Substitutions in a minibinder against a hydrogenase expression/formation protein

The binder covered an exposed β-strand edge, the loops at either end of it and an adjoining hydrophobic patch on its target, a hydrogenase expression/formation protein from Pseudomonadota. All structures and outcomes described here were computed, and none was measured.

Target sequence: AALAAAAHAAAAPELPASDTHPSGVMNAPAILTEVRDQVARWRAGAAPHVINLTLLPLSSEDGAFIDAVLGGGPVSVLSRGYGNCRIASTGVVHCWRIAYFNSQDTLILNTIEITDLPEIVQAAPEDIDDSHERLAQLIDWVEEA

Starting binder: NSFRRTGDELEFSLRDAGGRRFEVRTDLKRMTEQQLRFVERLLERPPDSPHAPEILRIFREVFR

Structure prediction before any mutation:
Amino acid sequence: AALAAAAHAAAAPELPASDTHPSGVMNAPAILTEVRDQVARWRAGAAPHVINLTLLPLSSEDGAFIDAVLGGGPVSVLSRGYGNCRIASTGVVHCWRIAYFNSQDTLILNTIEITDLPEIVQAAPEDIDDSHERLAQLIDWVEEA
Amino acid sequence: NSFRRTGDELEFSLRDAGGRRFEVRTDLKRMTEQQLRFVERLLERPPDSPHAPEILRIFREVFR
Repeated sequence: AALAAAAHAAAAPELPASDTHPSGVMNAPAILTEVRDQVARWRAGAAPHVINLTLLPLSSEDGAFIDAVLGGGPVSVLSRGYGNCRIASTGVVHCWRIAYFNSQDTLILNTIEITDLPEIVQAAPEDIDDSHERLAQLIDWVEEA
Repeated sequence: NSFRRTGDELEFSLRDAGGRRFEVRTDLKRMTEQQLRFVERLLERPPDSPHAPEILRIFREVFR
């Protein structure tokens, strides 16, 4: 099922921009074309890719259209502590919506990331050794019971 | 730190050693292996949620 969903997502977003997009949707089709292409490249072994939406002149209609086409996925995360960050998987496998906010909750960075493991969630190297060993010990204890 | 399961929806919070807090919401019925690995990497962070063993056990039951 997961593999079938990934295959369908890779074939995925129909891009209405070619000849039918409504007033107010200007940049979303090009962005969605890039998502399609980058998902294909990811599946072929490319490195992670980030589409930076912040620097583009996106209307609210563009954003709504992008979100509607990508759809919502089963994972959402709110990260706090280094600044607020909202992370959401989408209906397109390998594709994540990530938004960063300042201390006043103003959006400062808005991205679509093509990867299986967004960088924002990776631990610092020095933290990984301690956490990994501790978690592995807990897992071993549970499994032996 | 919190942990709540409502049917196929699992919500929990955790913290890493750098002081970041993560509030996580998952739909267990719709998750893929890729998304499971993402959640597992979050759970490897120290200091973790006191509920990490139970959360991992739930995922193992769902994805066996």

The binder had 64 residues, so every higher number below belongs to the target. Its third strand paired with the target's edge, with backbone hydrogen bonds from Arg21, Glu23, Arg25 and Asp27 to Arg80, Leu78, Ser76 and Pro74, respectively. Its first helix lay across the patch, setting Phe38 among the target's Val75, Val77, Trp96, Pro118 and Val121.

Round 1. With V24Y, the binder was predicted to bind far less avidly than the starting design. Val24, on the pairing strand, had rested against the target's Val77. The variant could not be placed reliably, perhaps because a tyrosine ring was too large for that space.

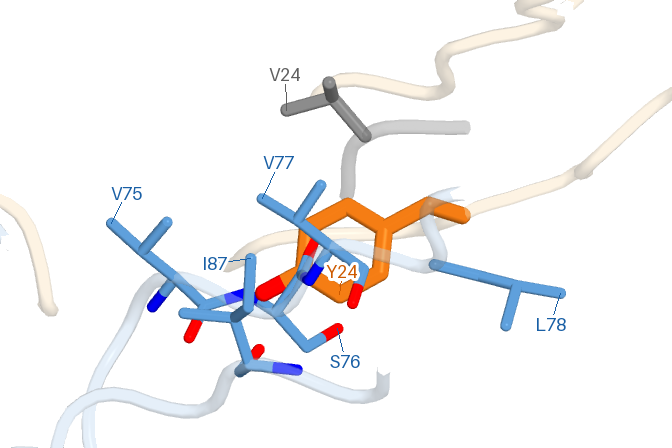
V24Y near the target's Val75, Val77 and Ile87, with the old side chain gray, the new one orange and target residues blue. Each close-up shows one of several predicted models, with close polar atoms joined by dashes; the text counts only contacts that most of the models share.

Round 2. R21L+L56G appeared to have little effect on predicted binding. Leu21 kept the backbone bond to the target's Arg80 and added side-chain packing, while Gly56, in the second helix, gave up a glancing contact with Leu135. The binder shifted without evident benefit, and the starting design stayed.

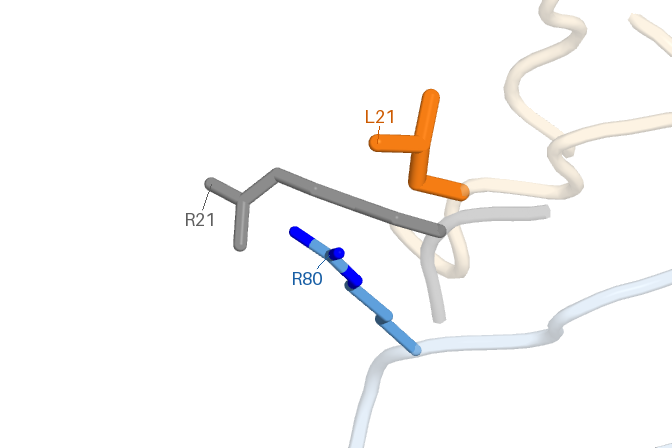
R21L beside the target's Arg80.

Round 3. In the model, the F22M+P46D+P53L variant seemed to bind far less strongly than the starting design. Phe22 had lain against the target's Val77 and Ser79, Pro53 had met Leu138, and Pro46 had grazed Ser131. No dependable arrangement emerged, so the loss of the ring could not be separated from that of the rigid prolines.

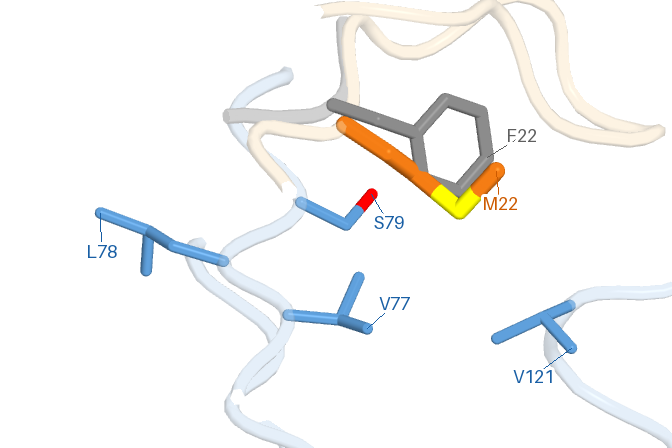
F22M near the target's Val77, Ser79 and Val121.

Round 4. When M31Q was applied, binding was expected to persist essentially unchanged. In the loop after the pairing strand, Met31 had covered the target's Pro74 and Val75, whereas glutamine found no lasting partner. New packing elsewhere, including binder Thr26 against Val75, may have compensated. The substitution was not kept.

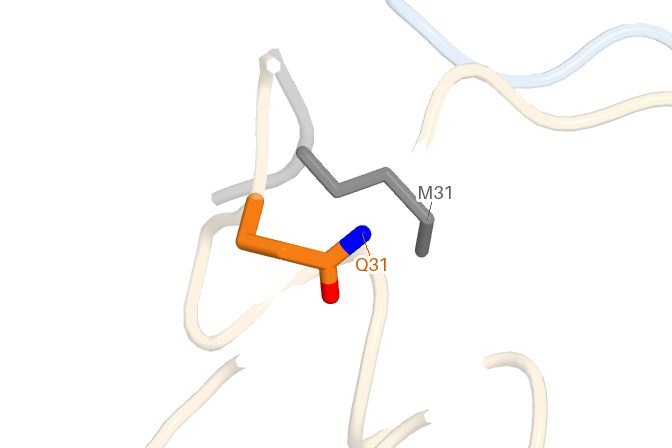
M31Q, with the old binder superimposed on the new pose.

Round 5. The modeled complex suggested that G18F+R41K left binding much as it was. Loop residue 18 traded a backbone hydrogen bond to the target's Tyr82 for packing against Ala124 and Pro125, possibly an even exchange. Lys41 met Leu117 as arginine had. Neither was retained.

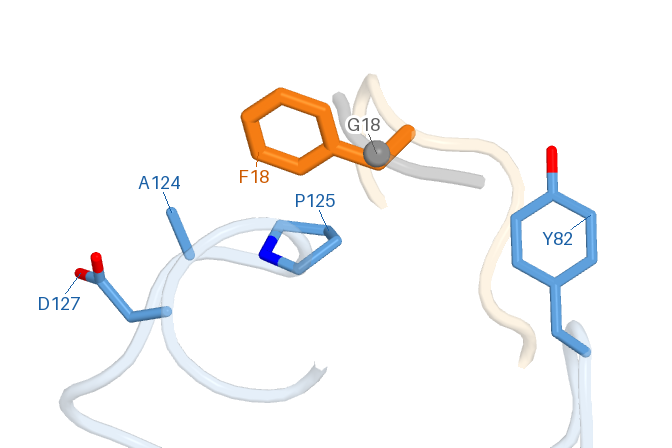
G18F near the target's Tyr82, Ala124 and Pro125.

Round 6. With L42E, the binder was expected to bind much less avidly. Leu42, on the first helix, had touched the target's Val121. The variant had no reliable placement, plausibly because burying a carboxylate against a hydrophobic surface is costly.

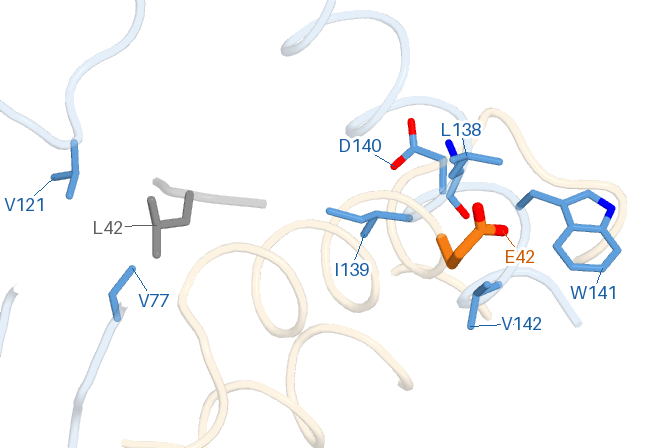
L42E near the target's Val77 and Val121.

Round 7. Q34V+Q35E appeared to improve predicted binding and became the best design so far. Early in the first helix, Val34 kept the contact with the target's Asp116 and added Val93. Glu35 stayed against Pro74 and Val75 but left Trp96. The new hydrophobic contact offered a plausible explanation, although neither substitution was tested alone.

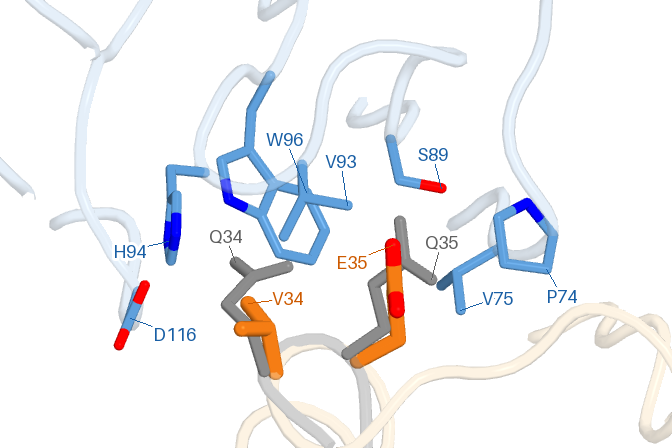
Q34V+Q35E near the target's Pro74, Val75, Val93 and Asp116.

Round 8. The M31Y+E35L variant seemed, by computation, to bind far less strongly than the best design so far. Met31 and Glu35 had both leaned on the target's Pro74 and Val75. Changing them together may have spoiled that shared fit, but the modeled structure was too uncertain to show how.

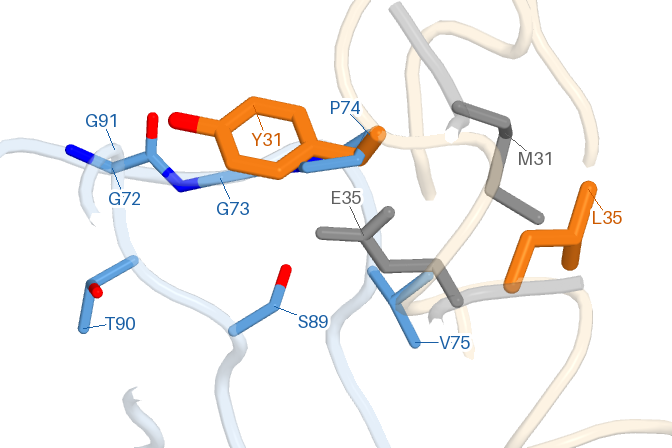
M31Y+E35L near the target's Pro74, Val75 and Ser89.

Round 9. When R20F+L42D was applied, binding was predicted to weaken sharply. Arg20 had hydrogen-bonded to the backbone of the target's Ile120, which a phenylalanine side chain cannot do, and Leu42 had touched Val77 and Val121. No trustworthy complex resulted. An acid at position 42 was again suspect, though either change could have contributed.

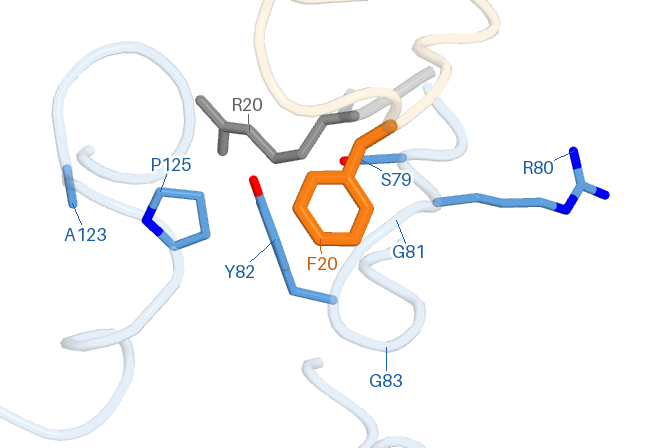
R20F near the target's Ser79, Tyr82 and Pro125.

Round 10. The modeled complex suggested that R21I did not appreciably change binding. Isoleucine removed a positive charge near the target's Arg80 and preserved the backbone bond to it, so that repulsion had probably cost little. The round 7 design stood.

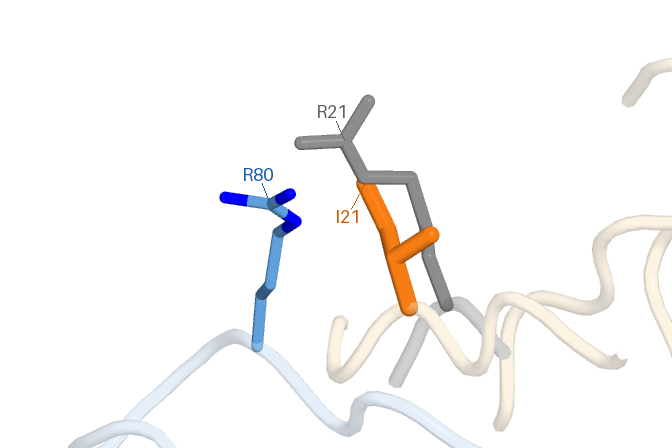
R21I beside the target's Arg80.

Round 11. With R25K+M31R+V34H, the binder was predicted to bind far less avidly. Lys25 maintained the backbone pairing with the target's Ser76, but Arg31 let go of Pro74 and Val75, and His34 exchanged Asp116 for His94 while keeping Val93. Losing the methionine's contacts had been tolerated in round 4, so that alone was an incomplete explanation.

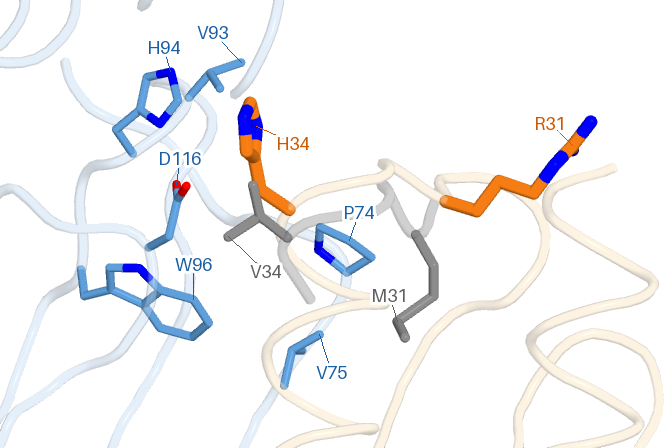
M31R+V34H near the target's Pro74, Val75, Val93 and His94.

Round 12. R21I+F22Y+D27E appeared to improve computed binding, and all three were carried forward. These strand residues kept their target partners: Arg80 for Ile21, now with added packing, Val77 and Ser79 for Tyr22, and Pro74 for Glu27. Nearby, binder Arg20 gained hydrogen bonds to Ser79 and contact with Arg80. The strand may have seated better, but no single substitution could be credited.

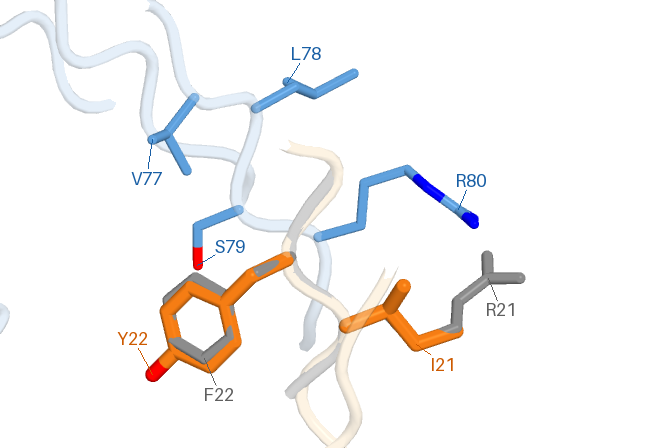
R21I+F22Y along the target's Val77, Leu78, Ser79 and Arg80.

Round 13. The modeled M31Y variant seemed to bind less strongly than the best design so far. Tyrosine still reached the target's Pro74 and Val75, but binder Phe38 lost Ile87 and binder Val39 lost Val75. The bulkier ring may have nudged the helix away from the patch.

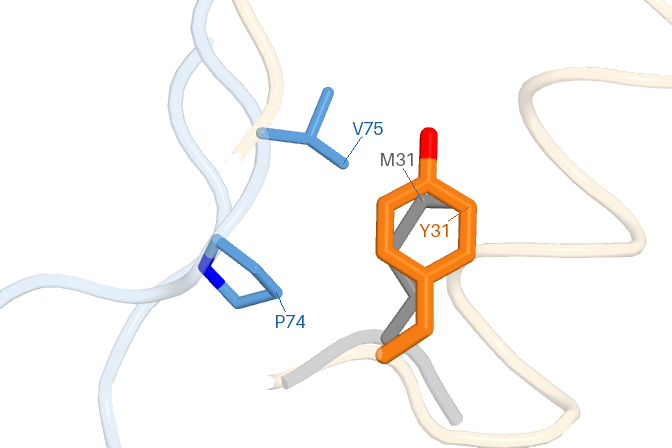
M31Y beside the target's Pro74 and Val75.

Round 14. When E35R+L42F was applied, binding was expected to weaken greatly. Arg35 added contacts with the target's Ser89 and Trp96 and hydrogen bonds to the backbone of Thr90 and Val92, while Phe42 kept Val121. However, the binder shifted, parting its Phe38 from Ile87 and its Arg45 from Ile120. Accommodating two larger side chains apparently cost more than the new bonds returned.

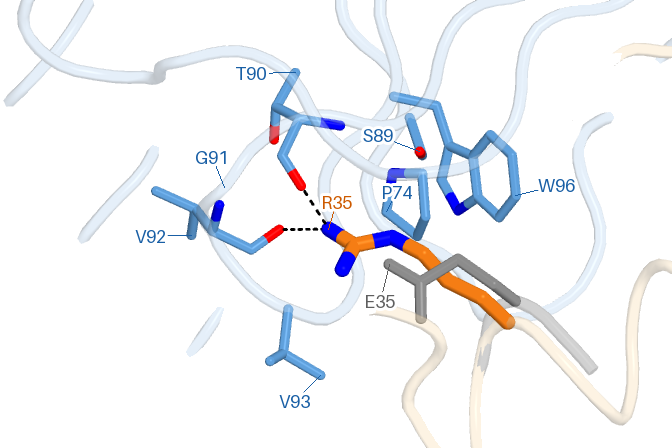
E35R near the target's Ser89, Thr90, Val92 and Trp96.

Round 15. The modeled complex suggested that T26V tightened binding, and it was kept. On the pairing strand, Thr26 had only brushed the target's Pro74 and Val75, whereas valine settled against Val75. Replacing a hydroxyl with a methyl probably suited this nonpolar spot without adding much bulk. The gain came even though binder Phe38 lost Ile87 and binder Leu42 lost Val121.

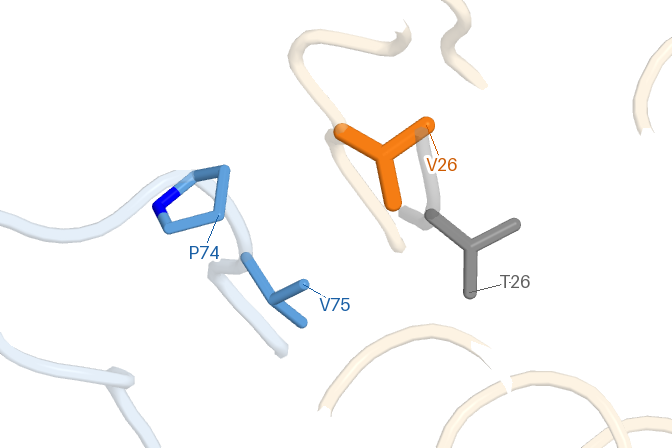
T26V beside the target's Pro74 and Val75.

Round 16. With D16E+E23V+F38N, the binder was computed to bind far less avidly. Asn38 abandoned the hydrophobic cluster that phenylalanine had filled and bonded to the backbone of the target's Asp116. Val23 kept its backbone pairing but lost the packing on Leu78 and the salt bridge to Arg80, while Glu16 merely skimmed Ala124 and Ile128. Losing the ring was a likely cause, though it was not isolated.

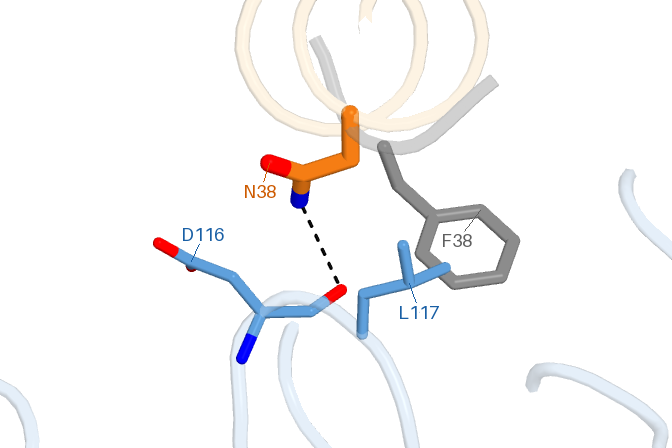
F38N near the target's Asp116 and Leu117.

Round 17. M31L+F63V appeared to impair predicted binding severely. Leu31 held the target's Pro74 but not Val75, which also lost contact with binder Val26 and Val39. Position 63, in the second helix, had no stable target contact before or after, so any effect there may have come through the binder's own fold.

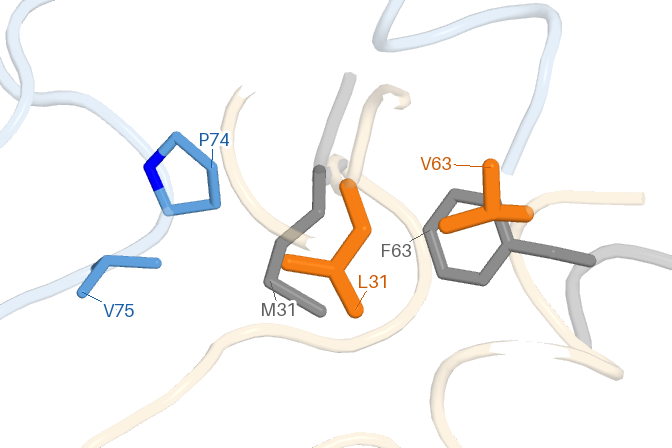
M31L+F63V, shown with the target's Pro74 and Val75.

The best design overall came from round 15. It carried R21I+F22Y+T26V+D27E+Q34V+Q35E and was predicted to bind far better than the start, through a confidently modeled interface.

Final binder: NSFRRTGDELEFSLRDAGGRIYEVRVELKRMTEVELRFVERLLERPPDSPHAPEILRIFREVFR

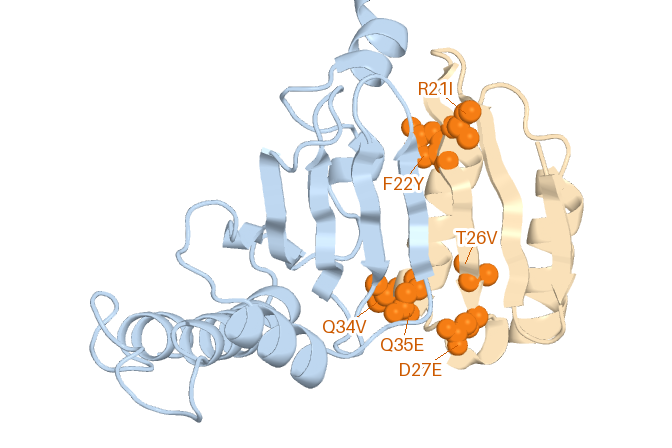
The final complex, with the target pale blue, the binder pale orange and side chains that differ from the start as orange spheres.

The predictions favored a binder that paired with the target's strand edge through the backbone of positions 21, 23, 25 and 27, with latitude in the side chain at 21. Along that strand, the best design set an aromatic ring at 22 and compact valines at 24 and 26 against the target's Val77 and Val75. Its Arg20 and Glu23 formed salt bridges with Asp129 and Arg80, respectively.

Over the hydrophobic patch, the favored binder had Val34 alongside Glu35, a large nonpolar ring at 38 and leucine at 42, with Arg45 bonding to the target's backbone. Flexible, unbranched methionine suited position 31, where glutamine was also tolerated in the starting design. The clearest things to avoid were tyrosine at 24 or 31 and an acid at 42. Combined substitutions also cautioned against a small polar residue at 38 and extra bulk at 35 and 42, even when these made new hydrogen bonds.